A tryptophan in a surface loop is the most distinctive residue of this site on a DUF952 domain-containing protein from Solanaceae. Facing it is a helical minibinder of 66 residues. Every structure and change in binding described here is a computed prediction, not a measurement.

Target: MTEREGADVSEELVYRISTMEEWELMQKTGSTFGGDLDRTTGFIHLSKLDQVQPTLLNFFLNVKDDLYLLQIDAKKLGNGLVYEAVGDTNVFPHFYGPSWSFSPLPLDTVIKGEKLVVSDGKFVCSMLS

Starting binder: QELTIDELIAMVAKNPSKLFRAMKMAREKLIKEYMKRNGGSLSDEDVEEIQAEMKAIFERFKAAMQ

Folding the sequences together gives this model.
């Protein structure tokens, strides 16, 4: 009987790879419209947990600023969260906001933020193995 | 070749299942217009204006689906 494991299935979580500047400003203002990429595409780029490390290694190794990994309650994002394929078969969570009207990502959806540290060529924090 | 907002309204009125696609096209159109003003970037004020316009466009799409 494995029914108990199903009853405790973890909340669906999505993740934001954020610069320290974005995270600090978000904490002050209550939300973020993201960076230049997010603004020019019209949605906030998020990641599933298993996409975080590959995304960091592919796109964030050259970033000089400190990085934070934000853990986000996907249920609070509601229907504004859309999973879309990006150039290949990988499907990424994109936050368009309510009615898909390009709303900022709210601070109150963030469960926690942790600083990412590079160790042995990989990014590390308690949310990553 | 780019559809106007009125053409997008007509598309949604005929087929409400295209609402997300129409919103995506409208957003891309507005972002393009604002980026021409600012040389490739969008300020907080620009994004807030785009959001407000998108909310208004959404209401027009909803009204057309009646």
């Amino acid at each position: 009987m494995t029914e108990r494991e199903g009853a405790d299935v973890s909340e669906e979580l999505v993740y934001r790879i954020s610069t320290m500047e974005e995270w600090e400003l978000m904490q002050k203002t209550g939300s973020t419209f993201g960076g230049d990429l997010d603004r020019t595409t019209g949605f906030i780029h998020l990641s599933k947990l298993d996409q975080v490390q590959p995304t960091l290694l592919n796109f964030f190794l050259n970033v000089k600023d400190d990085l934070y990994l934000l853990q986000i309650d996907a249920k609070k994002l509601g229907n504004g969260l859309v999973y879309e394929a990006v150039g290949d078969t990988n499907v990424f969570p994109h936050f368009y906001g309510p009615s898909w009207s390009f709303s900022p990502l709210p601070l109150d959806t963030v469960i926690k933020g942790e600083k990412l540290v590079v160790s042995d060529g990989k990014f590390v924090c308690s949310m990553l193995s | 070749q780019e559809l106007t907002i009125d053409e997008l309204i007509a598309m949604v009125a005929k087929n409400p299942s295209k609402l997300f696609r129409a919103m995506k096209m409208a957003r891309e159109k507005l972002i393009k217009e604002y980026m021409k003003r600012n040389g490739g970037s969008l300020s907080d004020e620009d994004v807030e204006e785009i959001q407000a316009e998108m909310k208004a466009i959404f209401e027009r799409f909803k009204a057309a689906m009646q």

Each variant is made from the best design so far and compared with it. Substitutions always refer to the binder.

## Variant 1

Problem: If the binder carried V47I, would its binding get stronger?

Solution: No, it is predicted to weaken greatly. Binder Val47, in helix 3, sits against target Phe33, Arg39 and Phe102. With isoleucine, no reliable complex emerges, perhaps because this niche has no room for another carbon.

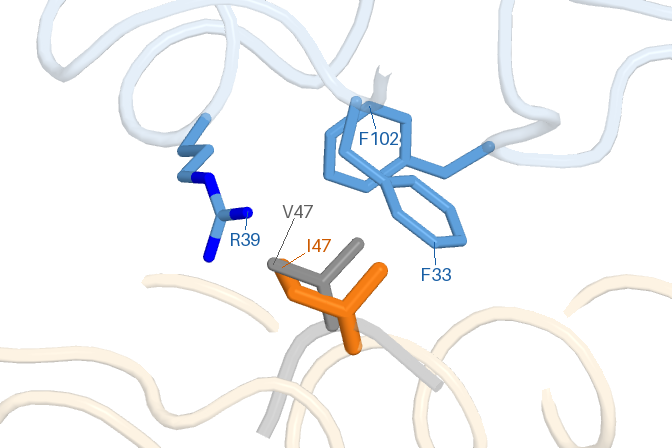
V47I, with the old side chain gray, the new one orange, and target Phe33, Arg39 and Phe102 blue. These views use one predicted model apiece and draw its polar contacts as dashes; some don't hold up in repeat predictions, and the text doesn't count them.

## Variant 2

Problem: Should we worry that E48L/F58Y might wreck binding?

Solution: No, it is predicted to enhance it. Both helix 3 positions keep their partners: 48 meets target Phe33, and 58 meets target Ser99. Leucine plausibly suits an aromatic ring better than glutamate does, but neither substitution is tested alone. Both are carried forward.

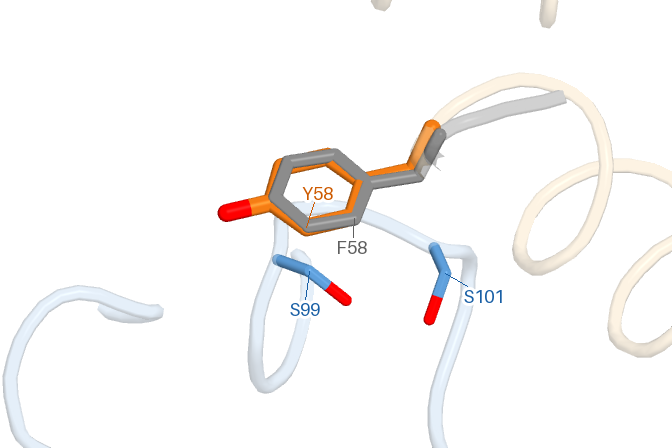
F58Y beside target Ser99 and Ser101.

## Variant 3

Problem: Does Q51A/K55E reduce the binder's affinity?

Solution: Yes, predicted affinity falls. In helix 3, Glu55 gains hydrogen bonds to target Ser99 and Ser101, but Ala51 gives up glutamine's bond to target Ser103, and binder Ile50 leaves target Phe102. The losses apparently outweigh the gains.

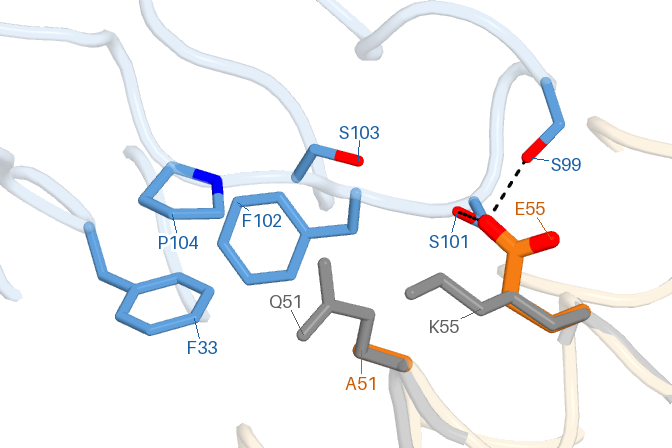
Q51A/K55E near target Ser99, Ser101, Phe102 and Ser103.

## Variant 4

Problem: Could S41K give the binder a tighter hold?

Solution: No, the modelled hold stays similar. The binder's loop serine has no lasting partner, whereas lysine forms a salt bridge with target Asp36, and binder Leu42 gains a backbone hydrogen bond to target Arg39. Competition from water may leave these bonds worth little. Ser41 stays.

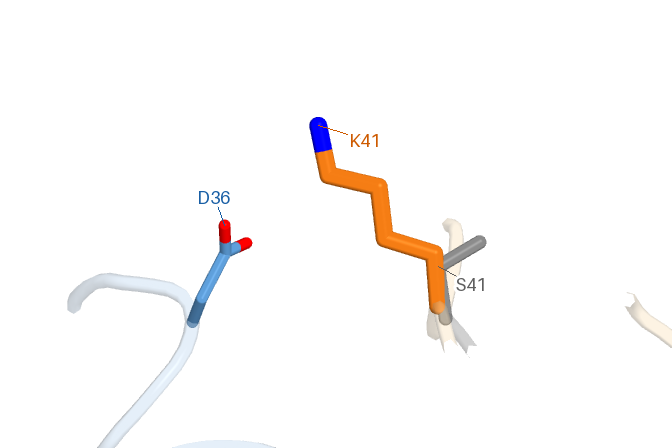
S41K beside target Asp36.

## Variant 5

Problem: A quick check on F20E: gain, loss, or wash?

Solution: A large predicted loss. Binder Phe20, in helix 2, lies against target Val82, Tyr96 and Trp100. Glutamate keeps only the tryptophan, which binder Leu19 no longer reaches. A charge probably fits this hydrophobic patch poorly.

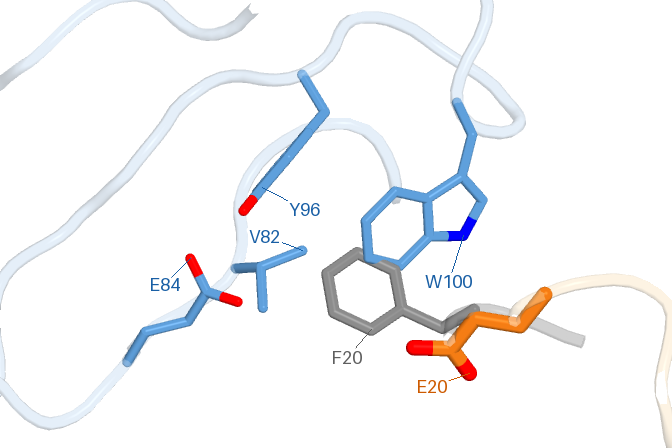
F20E with target Val82, Tyr96 and Trp100.

## Variant 6

Problem: Before M54S/Y58S goes on the order sheet, does it hurt binding?

Solution: Yes, predicted binding suffers badly. In helix 3, Met54 rests on target Ser101 and Tyr58 on target Ser99, while the short replacements only graze that loop. Lost packing likely outweighs a new hydrogen bond from binder Arg27 to the backbone of target Tyr96.

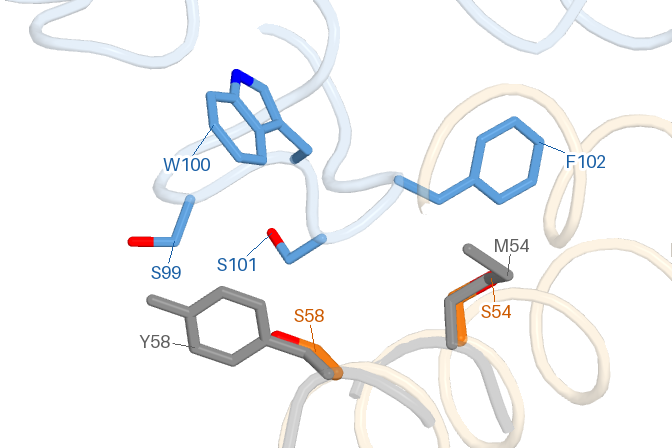
M54S/Y58S along target Ser99, Trp100, Ser101 and Phe102.

## Variant 7

Problem: Would binding get stronger if the binder carried R27M?

Solution: Yes, it is predicted to strengthen. Binder Arg27, in helix 2, contacts target Gly42 and Tyr96 and hydrogen bonds to the backbone of target Trp100. Methionine keeps Gly42 and trades the others for target Ser101 and Phe102. It may fill this space without the cost of burying a charge. R27M is carried forward.

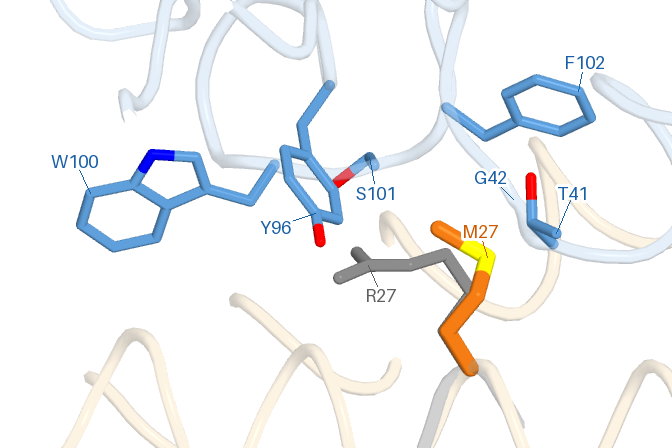
R27M among target Gly42, Tyr96, Trp100, Ser101 and Phe102.

## Variant 8

Problem: Is there reason to fear that K24L/L48F spoils binding?

Solution: Yes, binding is predicted to worsen sharply, with no dependable placement of the binder. Leucine in helix 2 cannot make Lys24's salt bridge to target Glu84, and phenylalanine at 48 may crowd target Phe33. Either could be responsible.

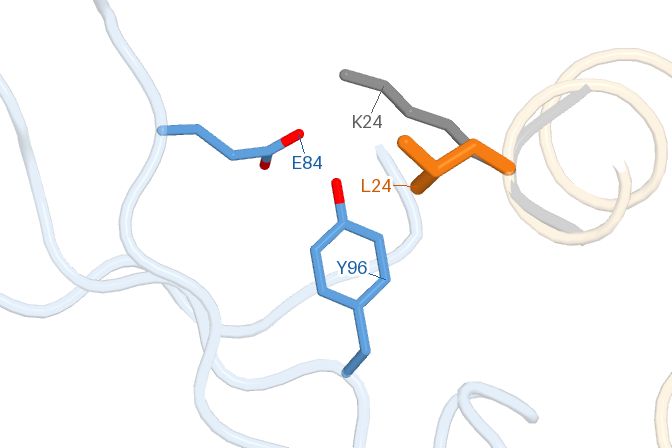
K24L laid onto the earlier design's pose, near target Glu84 and Tyr96.

## Variant 9

Problem: Does M27E lower affinity for the target?

Solution: Yes, computed affinity drops steeply, and the binding arrangement becomes uncertain. Binder Met27 nestles against target Gly42, Ser101 and Phe102, none of which offers a positive charge. Burying a carboxylate there is probably costly.

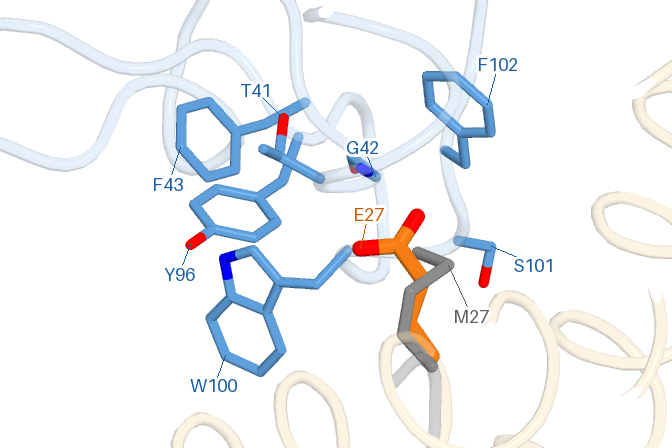
M27E overlaid on the earlier design's pose, among target Gly42, Ser101 and Phe102.

## Variant 10

Problem: Could F20I/L48F tighten the binder's hold?

Solution: No, the predicted hold is much looser. Binder Phe48 still meets target Phe33, but Ile20 keeps only target Trp100, losing Val82 and Tyr96. Binder Leu19 also leaves that tryptophan, although binder Lys24 gains contact with the tyrosine. The missing ring at 20 is a likely cause, but L48F may contribute.

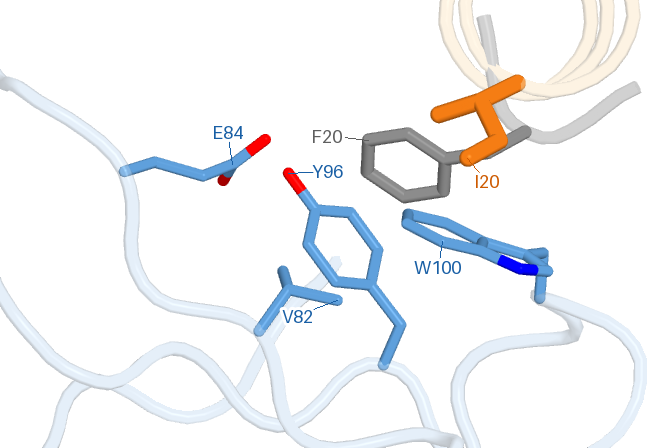
F20I with target Val82, Tyr96 and Trp100.

## Variant 11

Problem: Is L19F a gain, a loss, or a wash?

Solution: A large loss is predicted. This helix 2 position touches target Trp100 with either side chain. Binder Met27 shifts from target Ser101 to Tyr96, and binder Ile31 gains target Phe102. The bulkier ring may nudge the helix, but the contacts do not clearly explain the loss.

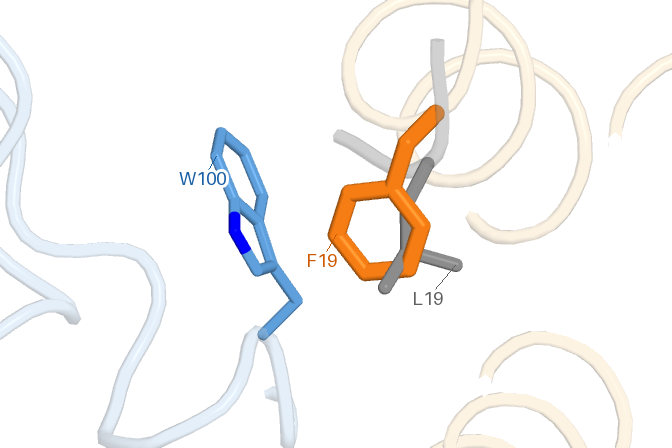
L19F beside target Trp100.

## Variant 12

Problem: Before we order F20M/M23D, does it harm binding?

Solution: Yes, modelled binding suffers severely, and no trustworthy complex forms. The binder loses the ring that spans target Val82, Tyr96 and Trp100, while Met23, a helical turn away and against the same tryptophan, becomes a charged aspartate. Both changes plausibly erode hydrophobic packing.

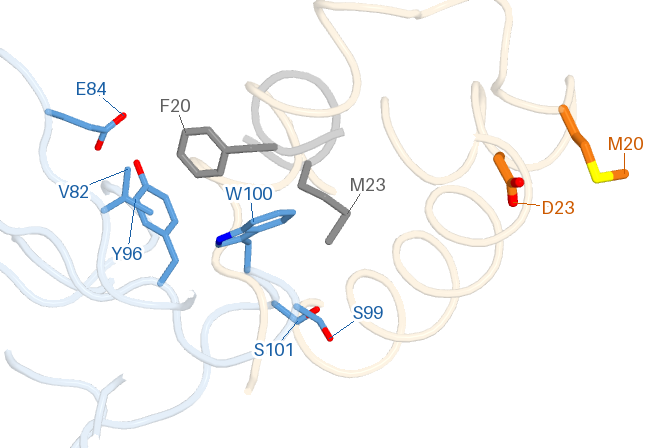
F20M/M23D laid onto the earlier design's pose, near target Val82, Tyr96 and Trp100.

## Variant 13

Problem: With L19F/Q51E, would binding get stronger?

Solution: No, it is expected to weaken greatly, and the binder cannot be placed reliably. By now binder Gln51 only brushes target Phe33 and the stretch from Ser101 to Pro104. L19F fares very poorly alone, so the effect of the added charge is unclear.

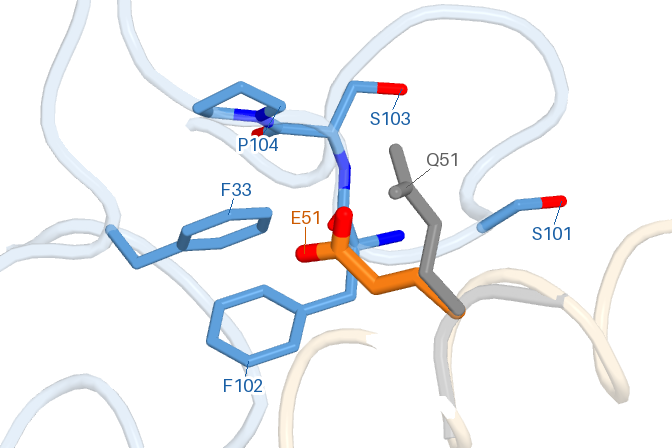
Q51E overlaid on the earlier design's pose, near target Phe33, Phe102 and Ser103.

## Variant 14

Problem: Should we worry about F20V/K55R damaging binding?

Solution: Yes, binding is predicted to be far worse. Binder Val20 keeps target Trp100 but misses Val82 and Tyr96, probably because it is too short. Binder Lys55 skims target Ser101, whereas arginine finds no stable partner. Binder Leu19 also loses target Trp100, and binder Met27 and Met54 lose target Ser101.

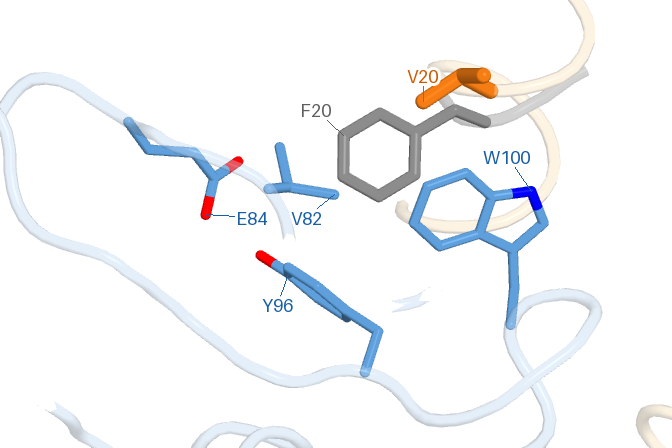
F20V with target Val82, Tyr96 and Trp100.

## Variant 15

Problem: Does K24Y/V47A reduce affinity?

Solution: Yes, predicted affinity falls greatly, leaving no convincing bound structure. Tyrosine lacks the charge that pairs with target Glu84, and alanine probably underfills the niche between target Phe33, Arg39 and Phe102. Their effects cannot be separated here.

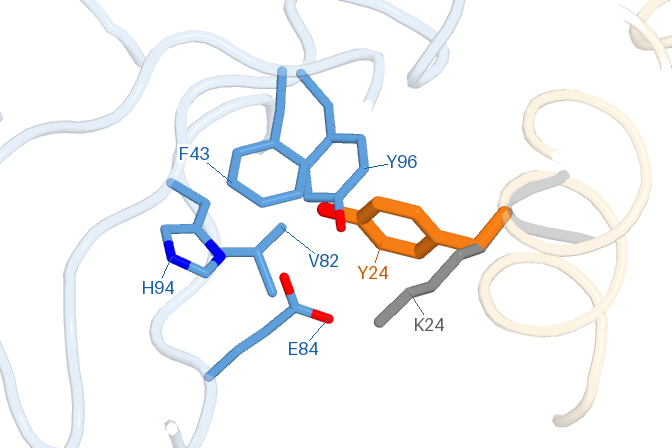
K24Y laid onto the earlier design's pose, near target Val82, Glu84 and Tyr96.

## Variant 16

Problem: Could M23L give a tighter hold on the target?

Solution: No, the modelled hold is far looser. Binder Leu23 still touches target Trp100, but binder Leu19 loses it, while binder Gln51 and Lys55 settle against target Ser101. Branched leucine may fit around the tryptophan less well than flexible methionine.

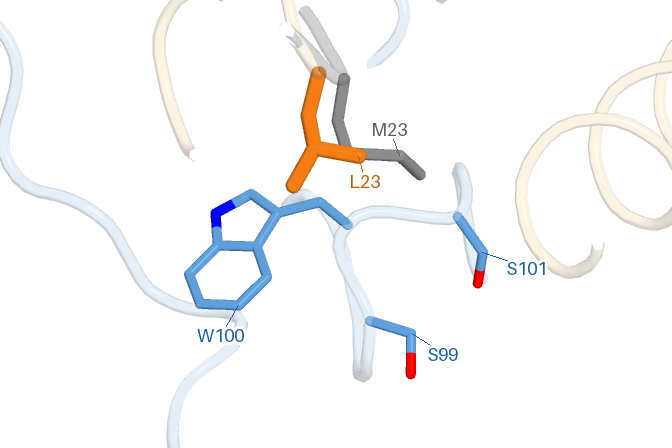
M23L beside target Ser99, Trp100 and Ser101.

## Variant 17

Problem: A quick check on K24N: gain, loss, or wash?

Solution: A large predicted loss, with the binder's position left uncertain. Short, neutral asparagine cannot reproduce Lys24's salt bridge to target Glu84. As the only substitution here, it suggests that this pairing matters.

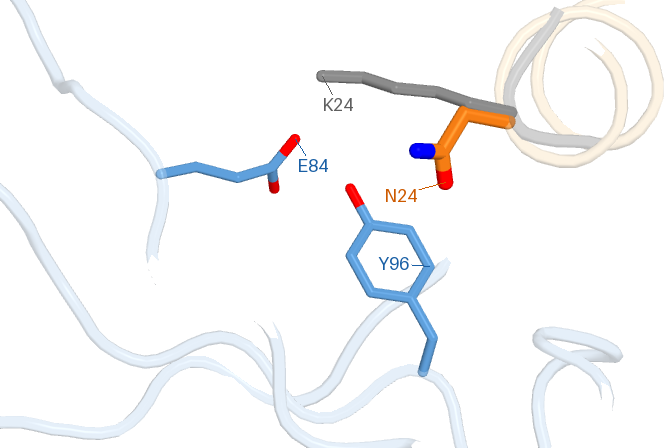
K24N overlaid on the earlier design's pose, near target Glu84 and Tyr96.

## Variant 18

Problem: Before L42M goes on the order sheet, does it hurt binding?

Solution: No, it is predicted to be essentially neutral. Either side chain in this binder loop leans on target Arg39. Met42 adds a backbone hydrogen bond to that arginine, and binder Ile31 gains target Thr41, without evident benefit. Leu42 stays.

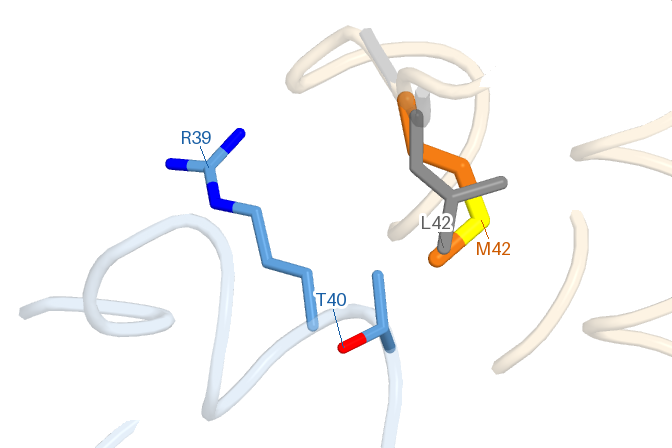
L42M beside target Arg39 and Thr40.

## What the target wants

The best design overall carries R27M/E48L/F58Y and is predicted to bind far better than the starting binder.

Final binder: QELTIDELIAMVAKNPSKLFRAMKMAMEKLIKEYMKRNGGSLSDEDVLEIQAEMKAIYERFKAAMQ

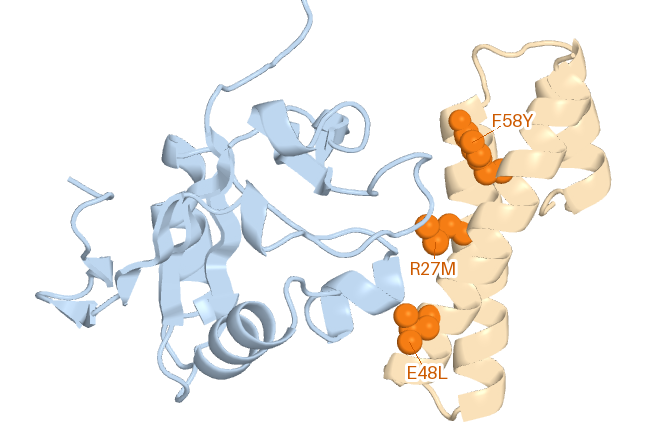
The whole final complex, with the target pale blue, the binder pale orange, and the R27M/E48L/F58Y side chains as orange spheres.

On binder helix 2, the predictions favor a precise hydrophobic fit around target Trp100: leucine at 19, methionine at 23, and a phenylalanine at 20 that also reaches target Val82 and Tyr96. They favor lysine at 24, opposite target Glu84, and uncharged, flexible methionine at 27.

On helix 3, they favor compact valine at 47 and, as a pair, leucine at 48 against target Phe33 with tyrosine at 58 against target Ser99. Binder Met54 covers target Ser101. Loop positions 41 and 42 tolerate the substitutions tried, though extra polar contacts there bring no predicted gain.

The predictions argue against acidic residues at binder positions 20 and 27, added bulk at 19 or 47, branching at 23, removing the ring at 20 or the charge at 24, and shrinking 54 and 58 together.